# Fitting a nanobody to an alpha/beta hydrolase, one mutation at a time

A phenylalanine sits on a helix of an alpha/beta hydrolase from *Coprococcus eutactus*, offering its flat, greasy ring amid polar neighbours. That patch is our target, and the binder is a 122-residue nanobody. Nothing here has been tested at the bench: the structures and the effects on binding are all computed.

The target sequence, possibly one domain of the protein: MQDVILVSIEYPNSYNYDVIRKRDLQTNPDSFLHFIVDNLIPYLEEIYSVNPENMTLTGHSLGGYWAYYALFHNDTIGKNTFTNYYIGSPSMWANTGGKFMSTYEDEYYNRTQTLNANVYVTVGADEDKNFIFSIENFYNDLQGRNYSGLNLTYEKIEGYDHNTVFKPSIKNTLLMFYKKDSE

The starting nanobody: QVQLVESGGGLVQAGASLRLSCAASGSISDGYNVILGWYRQAPGKQRELVAAINAKGTNTNYADSVKGRFTISRDRAKNMVYLQMNSLKPEDTAVYYCNFWELEDDEPHESWGQGTQVTVSS

The two are predicted to dock like this:
Amino acid sequence: MQDVILVSIEYPNSYNYDVIRKRDLQTNPDSFLHFIVDNLIPYLEEIYSVNPENMTLTGHSLGGYWAYYALFHNDTIGKNTFTNYYIGSPSMWANTGGKFMSTYEDEYYNRTQTLNANVYVTVGADEDKNFIFSIENFYNDLQGRNYSGLNLTYEKIEGYDHNTVFKPSIKNTLLMFYKKDSE
Amino acid sequence: QVQLVESGGGLVQAGASLRLSCAASGSISDGYNVILGWYRQAPGKQRELVAAINAKGTNTNYADSVKGRFTISRDRAKNMVYLQMNSLKPEDTAVYYCNFWELEDDEPHESWGQGTQVTVSS
Repeated sequence: MQDVILVSIEYPNSYNYDVIRKRDLQTNPDSFLHFIVDNLIPYLEEIYSVNPENMTLTGHSLGGYWAYYALFHNDTIGKNTFTNYYIGSPSMWANTGGKFMSTYEDEYYNRTQTLNANVYVTVGADEDKNFIFSIENFYNDLQGRNYSGLNLTYEKIEGYDHNTVFKPSIKNTLLMFYKKDSE
Repeated sequence: QVQLVESGGGLVQAGASLRLSCAASGSISDGYNVILGWYRQAPGKQRELVAAINAKGTNTNYADSVKGRFTISRDRAKNMVYLQMNSLKPEDTAVYYCNFWELEDDEPHESWGQGTQVTVSS
């Protein structure tokens, strides 16, 4: 296993948690991506020796919806910062001002048919069947684009639900993206 | 609010074909928060999924018992969902229901049609 720096973004205790999550991940996803790329990453690069060619973005649930948003804006807002994505139990039901994730993906495809990314999508096998189907529907549509440069993997993890699937998923993410090649 | 009306049921002989139609009234988004489907309920049994389709009509899911024989499809312009049933068997006898499933703000909402009877004689 390569050395990995894990960064968790948390809100101050004084915030209304549900309102602020919705603001950053659903209502104004562009502003949150700007914060990460323009402020957080440069700060971390001043403190740590990071590999800019192997940066991973992770998100779960509504954060998974947002992680897809970041994927399709990596070429613009994201400044090509991220190479790898873990997208867990993404809330595909979510939208931004009436725009579903399919709209953002369609806009990306109209700009380019190249998506240089390694994307790992998971869902717990014990989650709501229609929620699982909604995730699979978007995954299949994305797969069917045949983007050049995209390594897209999906796993429905047996024995886990919406609240428990993150742990095995992040373990697999680290093994997938940060395994030492020479070992 | 989405309203659903099924049609196309009837009495047929084993091996025959039927096409069920479901007319939806109301606005249906193309979002991944919407799934449309056909369920069936035989006498004395619980309602079971037959086939599901996403709002865009690009992805489908079938019960094992109907794979290869039944096809779900969607006409988005006419706001219709169809179930083409081929090679019908007596065990396909049931009331068939059209279903609309929508998830908004983490709350699932379902609409059901009144059902249409399909009877397959041997």

Numbering runs sequentially along each chain, without an antibody scheme. The phenylalanine is the target's Phe133, and the nanobody's Ile35, Ala52 and Asn61 start out resting against it. Nearby, the binder's Tyr32 and Asn59 hydrogen-bond to the target's Asp141, while its Asn33, Leu103 and Asp106 touch Trp93 on a target loop.

Each design mutates the parent sequence, meaning the best nanobody so far, and is compared with it.

## 1. A52R

Problem: Would A52R, in CDR2, be expected to raise or lower binding?

Solution: Raise it, most likely, and by a lot. The binder's Ala52 only touches the target's Phe133. Arginine keeps that contact and adds a hydrogen bond to the target's Asn130, although the binder's Asp106 leaves Trp93. Its long stem and polar tip seem to suit a ring with an amide beside it. A52R joins the parent sequence.

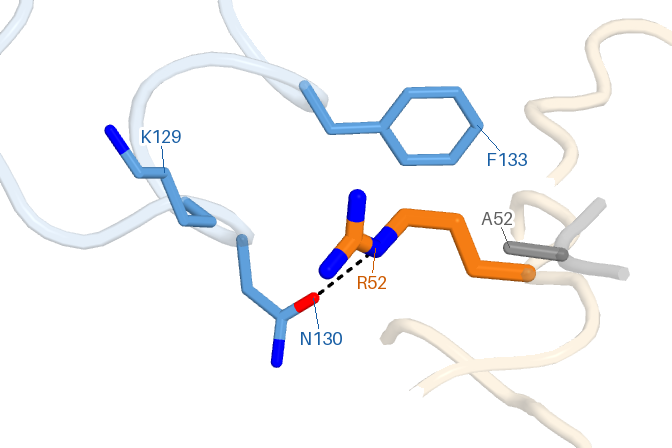
A52R beside the target's Lys129, Asn130 and Phe133, with the old side chain in gray, the new one in orange and target residues in blue. These views use one predicted model apiece and draw its polar contacts as dashes; the discussion ignores those that don't recur across predictions.

## 2. G31P

Problem: Would G31P, in CDR1, make the binder better?

Solution: Probably not; it looks far worse. Gly31 grazes the target's Phe100, whereas proline grazes Ser102. Contacts appear elsewhere, including a salt bridge from the binder's Asp106 to the target's Arg21. But the binder's Asn33 loses Phe100, and its Asn59 loses the hydrogen bond to Asp141. The loop may need glycine's backbone freedom, so glycine stays.

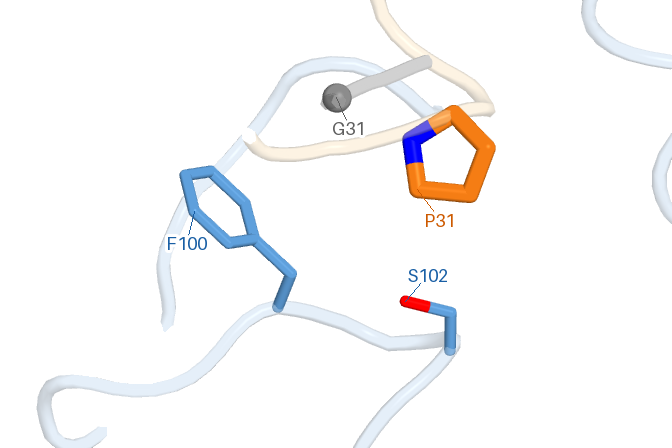
G31P with the target's Phe100 and Ser102.

## 3. G31F

Problem: Up, down or flat: how does G31F affect predicted binding?

Solution: Down. Phenylalanine rests properly against the target's Phe100, and the binder's Trp101 and Asp105 gain contacts too. Yet the same Asn33 and Asn59 interactions vanish as with proline. Unlike side chains causing like losses suggest that the loop's shape depends on Gly31.

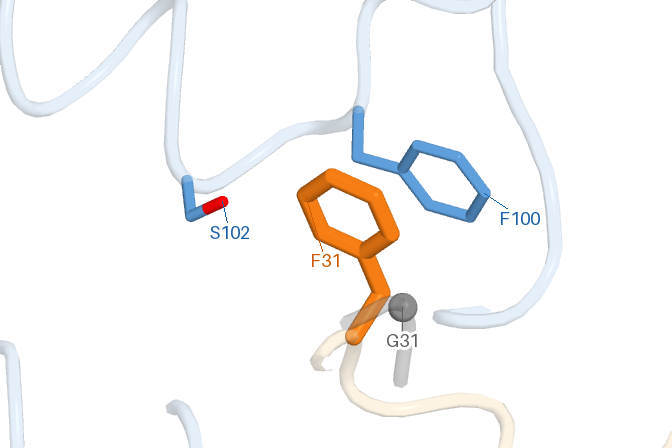
G31F near the target's Phe100 and Ser102.

## 4. R52K

Problem: Should R52K be considered an upgrade or a downgrade from the parent sequence?

Solution: Essentially a lateral move, by prediction. Like arginine, lysine lies against the target's Phe133 and hydrogen-bonds to Asn130. The binder's Asn59 also gains a hydrogen bond to the target's Asn140. Either long, positively charged side chain appears able to do the job, and the parent sequence keeps arginine.

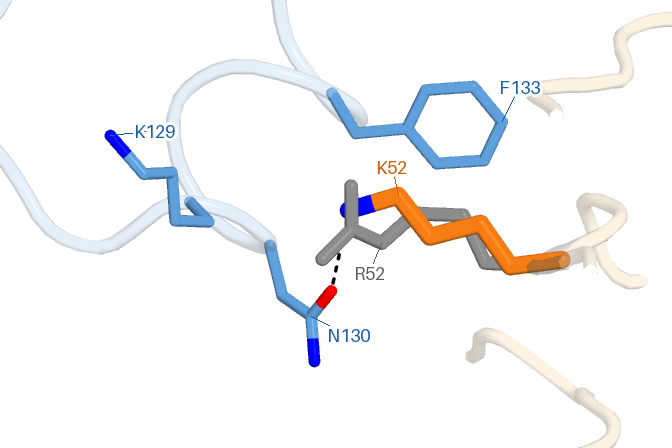
R52K with the target's Lys129, Asn130 and Phe133.

## 5. I53V

Problem: How does I53V, in CDR2, alter the way the binder recognises the target?

Solution: Predicted recognition is about the same. Isoleucine and valine both merely brush the target's Phe133, so trimming one carbon probably removes little that the interface uses. Ile53 stays.

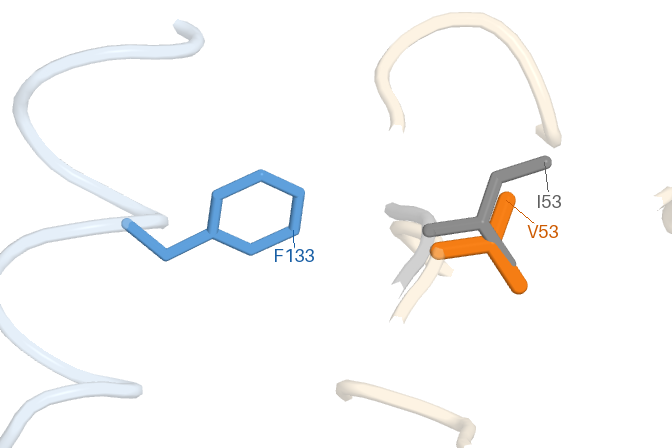
I53V next to the target's Phe133.

## 6. N54R

Problem: Is N54R, in CDR2, predicted to strengthen or weaken binding?

Solution: Predicted to strengthen it. Asn54 rests on the target's Asn137, while arginine forms a salt bridge with Asp141. Pairing opposite charges is the likeliest source of the gain, though other contacts shift too. The binder's Tyr32 trades packing on Met92 for Asp141, and its Asn33 leaves Phe100. In CDR3, Asp105 now touches the target's Trp93 and Asp106 hydrogen-bonds to it. The parent sequence now carries A52R and N54R.

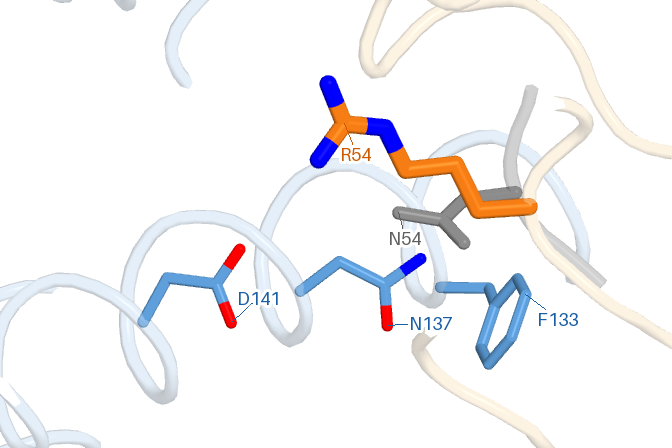
N54R with the target's Phe133, Asn137 and Asp141.

## 7. R52A

Problem: Relative to this parent sequence, would R52A be expected to raise or lower binding?

Solution: Lower it, most likely, and sharply. By now Arg52 lies against the target's Lys129 and Phe133, hydrogen-bonding to the Lys129 backbone and to Asn130. With alanine, the complex cannot be modelled reliably, so there are no new contacts to read. Arg54 apparently cannot make up for the loss of Arg52.

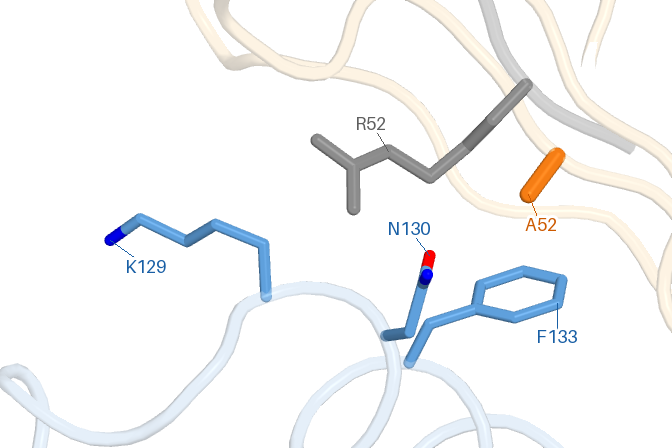
The R52A site with the target's Lys129, Asn130 and Phe133.

## 8. D106L

Problem: Would D106L, in CDR3, make the binder better?

Solution: Probably not; it looks worse. Asp106 both touches the target's Trp93 and hydrogen-bonds to it. Leucine keeps the touch, but its side chain cannot accept a hydrogen bond, and the binder's Asp105 slips off Trp93 as well. The greasier contact does not seem to repay those losses.

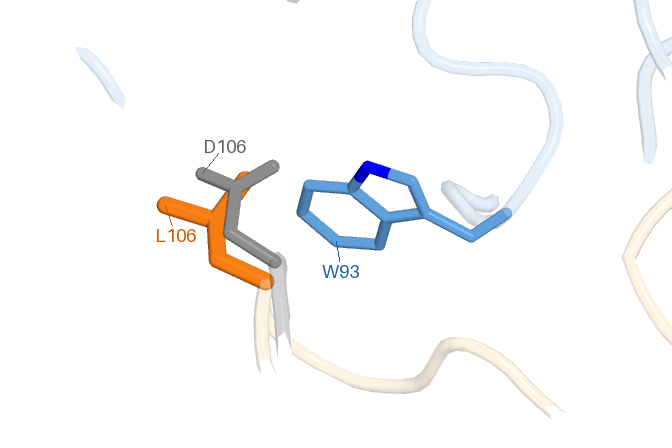
D106L beside the target's Trp93.

## 9. I35F

Problem: Does I35F, in CDR1, send predicted binding up, down or nowhere?

Solution: Down, a long way. Ile35 nestles against the target's Asn130 and Phe133. Phenylalanine keeps both and reaches Ser134, so no lost contact explains the drop. The ring may simply be too bulky to sit comfortably against the helix.

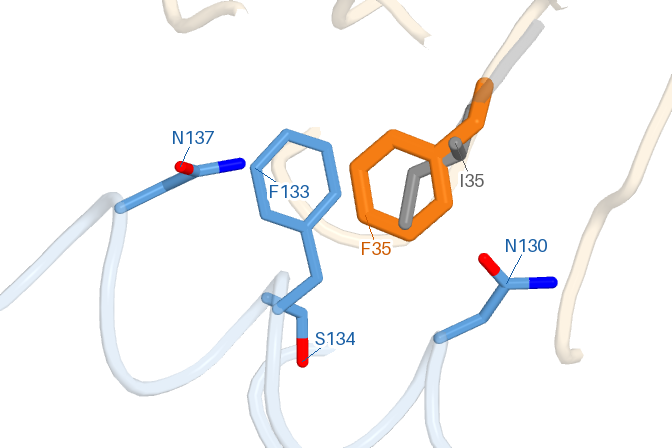
I35F with the target's Asn130, Phe133, Ser134 and Asn137.

## 10. D106P

Problem: Should D106P count as an upgrade or a downgrade?

Solution: A predicted downgrade. Proline makes no lasting contact with the target, giving up both the packing and the hydrogen bond that aspartate has with Trp93. As with leucine, nothing appears to replace what is lost, and Asp106 remains.

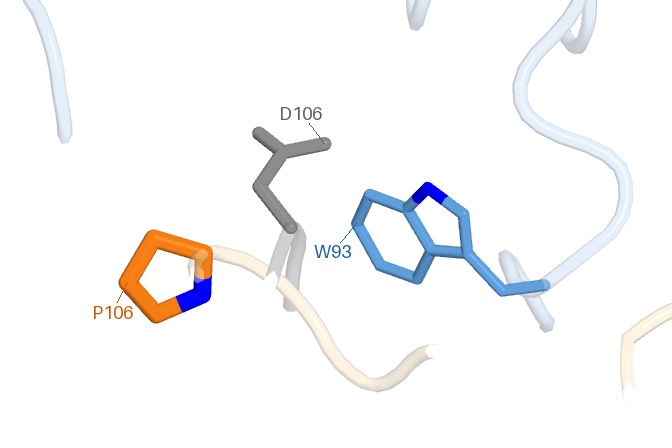
D106P with the target's Trp93.

## 11. N33W

Problem: How does N33W, in CDR1, alter recognition of the target?

Solution: Predicted recognition is essentially unchanged. Asn33 touches the target's Trp93, while tryptophan spreads across Met92, Trp93 and Phe100. There seems to be room for a big ring among these hydrophobic residues, but the contacts don't explain why it brings no gain. Asn33 stays.

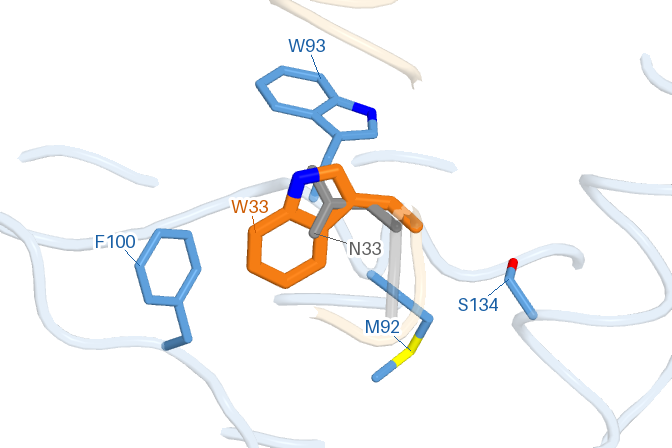
N33W among the target's Met92, Trp93, Phe100 and Ser134.

## 12. D106W

Problem: Is D106W predicted to strengthen or weaken binding?

Solution: Neither; predicted binding stays about the same. Tryptophan gives up aspartate's hydrogen bond but still lies against the target's Trp93, and it extends to Leu62. That added surface may supply the compensation that leucine and proline lack. The parent sequence is unchanged.

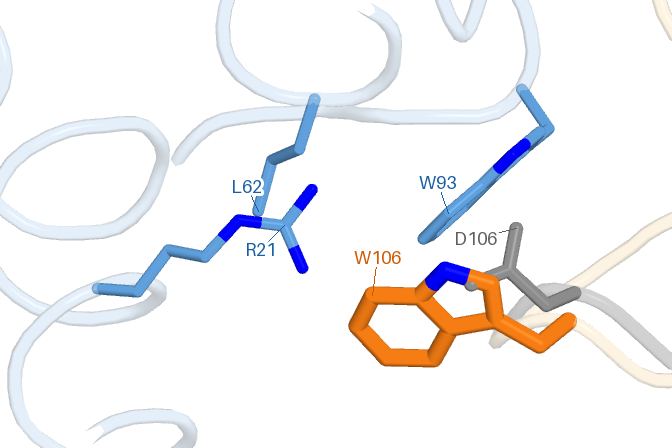
D106W with the target's Arg21, Leu62 and Trp93.

## 13. I35W

Problem: Would I35W be expected to raise or lower binding?

Solution: Lower it, most likely, and severely. Where isoleucine fits against the target's Asn130 and Phe133, tryptophan leaves the nanobody without a trustworthy placement. Together with I35F, this suggests a space too tight for an aromatic ring.

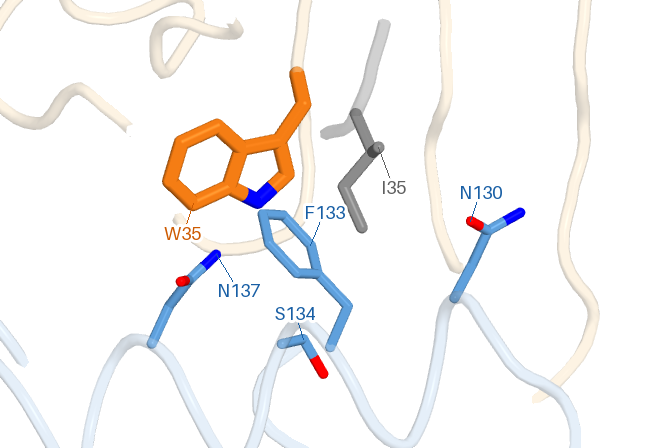
The I35W site with the target's Asn130, Phe133, Ser134 and Asn137.

## 14. L103Q

Problem: Would L103Q, in CDR3, make the binder better?

Solution: Probably, yes. Leu103 touches the target's Trp93 and Phe131, and glutamine keeps only Trp93. The binder's Asp105 also leaves Trp93, and its Asp106 loses the hydrogen bond there, so that bond is evidently not essential. These contacts don't explain the improvement, though a polar side chain might be more at home if the spot is partly exposed to water. L103Q joins A52R and N54R in the parent sequence.

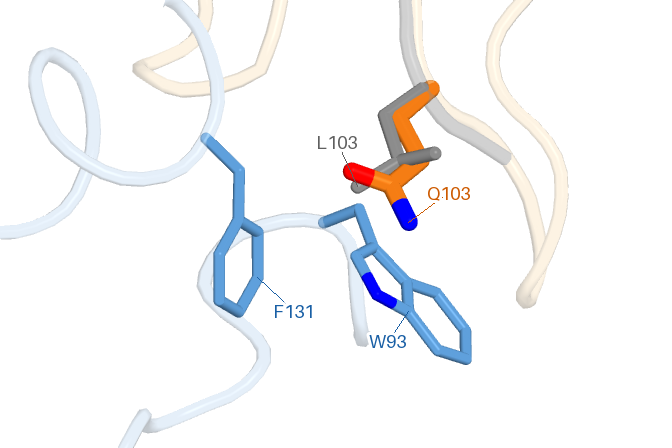
L103Q beside the target's Trp93 and Phe131.

## 15. R52A with Gln103 in place

Problem: Up, down or flat: what does R52A do to predicted binding in the new parent sequence?

Solution: Down, though less steeply than before. This time the complex can be modelled, and alanine still touches the target's Phe133. Gone are the packing on Lys129 and the hydrogen bonds to its backbone and to Asn130. Arginine's advantage therefore seems to lie in reaching beyond the ring, and it stays.

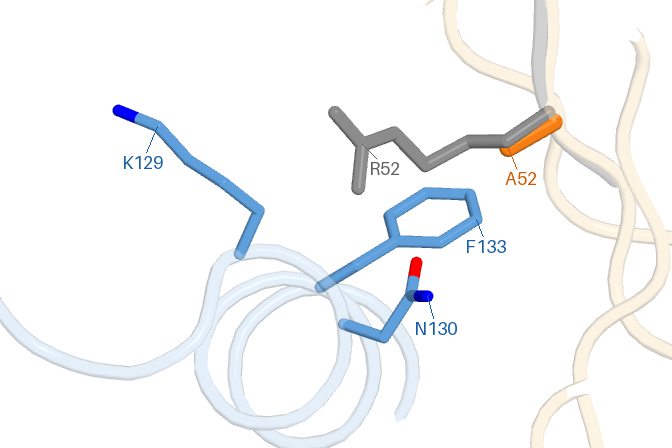
R52A with the target's Lys129, Asn130 and Phe133.

## 16. I35Y

Problem: Is I35Y an upgrade or a downgrade from the parent sequence?

Solution: A large downgrade, by prediction. Tyrosine abandons isoleucine's contacts with the target's Asn130 and Phe133, instead touching Ser134 and hydrogen-bonding to Ser134 and Asn137. The binder's Tyr32 gains a backbone hydrogen bond with Ser134, but its Arg52 loses Lys129 and its Trp101 comes off the target's Asp128. The ring seems to push the interface out of position, at a cost the new bonds cannot cover.

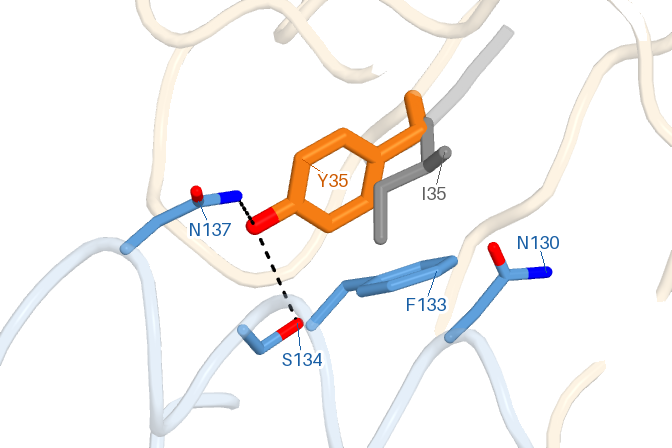
I35Y with the target's Asn130, Phe133, Ser134 and Asn137.

## 17. R52W

Problem: How does R52W alter the way the binder recognises the target?

Solution: Predicted recognition worsens greatly. Arginine engages the target's Lys129, Asn130 and Phe133, whereas tryptophan yields no dependable model of the complex. Length alone is apparently not enough: a rigid ring probably cannot follow the path that the flexible arginine and lysine take to Asn130.

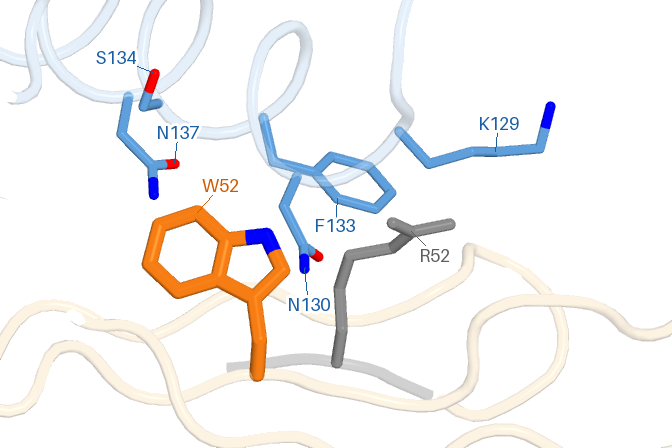
The R52W site with the target's Lys129, Asn130, Phe133, Ser134 and Asn137.

## 18. N33I

Problem: Is N33I predicted to strengthen or weaken binding?

Solution: Predicted to weaken it substantially. Isoleucine keeps asparagine's contact with the target's Trp93 and adds Phe131 and Ser134, while the binder's Tyr32 stops packing against Asp141. Size is an unlikely culprit, since tryptophan is tolerated in an earlier parent sequence. Isoleucine's branch close to the backbone may instead distort CDR1 and disturb Tyr32. Asn33 stays.

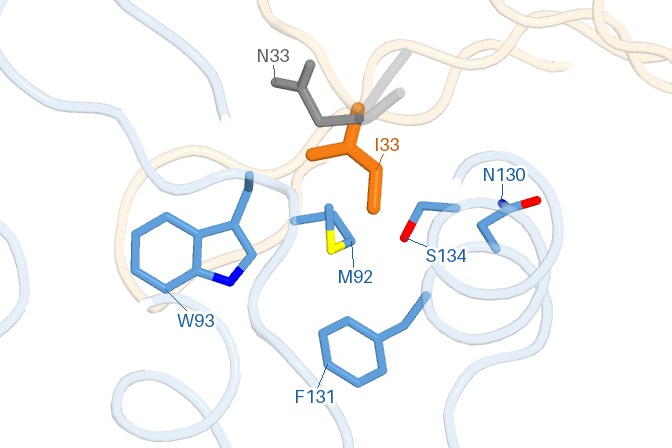
N33I among the target's Met92, Trp93, Asn130, Phe131 and Ser134.

## What this target wants

The best design carries A52R, N54R and L103Q. It is predicted to bind far better than the starting nanobody, and its interface is modelled with confidence.

Its sequence: QVQLVESGGGLVQAGASLRLSCAASGSISDGYNVILGWYRQAPGKQRELVARIRAKGTNTNYADSVKGRFTISRDRAKNMVYLQMNSLKPEDTAVYYCNFWEQEDDEPHESWGQGTQVTVSS

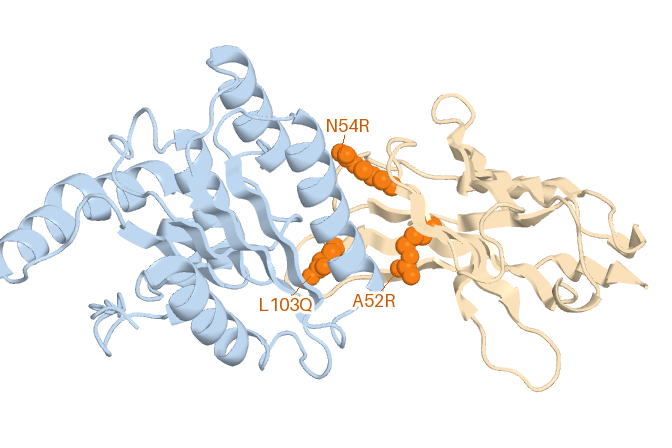
The whole final complex, with the target in pale blue, the binder in pale orange and the side chains that differ from the start as orange spheres.

Around the target's Phe133, the predictions favor a long, flexible, positively charged residue at binder position 52, arginine or lysine, that can lie along the ring and hydrogen-bond to Asn130. Beside it they favor the compact Ile35 over every aromatic tried.

At the target's Asp141, they favor a positive partner, Arg54, alongside hydrogen bonds from the binder's Tyr32 and Asn59. Those last residues are never mutated here, so their importance is inferred from structure alone. The same goes for the binder's Asn61 on Phe133, and for its Trp101, which hydrogen-bonds to Asp128 and rests on Asn130 and Phe131.

Around the target's Trp93, extra hydrophobic surface earns no predicted gain. Glutamine is favored over leucine at binder position 103, and tryptophan only matches Asn33 or Asp106.

The predictions argue against aromatic rings at binder position 35, alanine or tryptophan at 52, proline or phenylalanine in place of Gly31, isoleucine at 33, and leucine or proline at 106. Several of these add contacts and still fare worse, so what this site appears to reward is a side chain that fits without displacing its neighbours.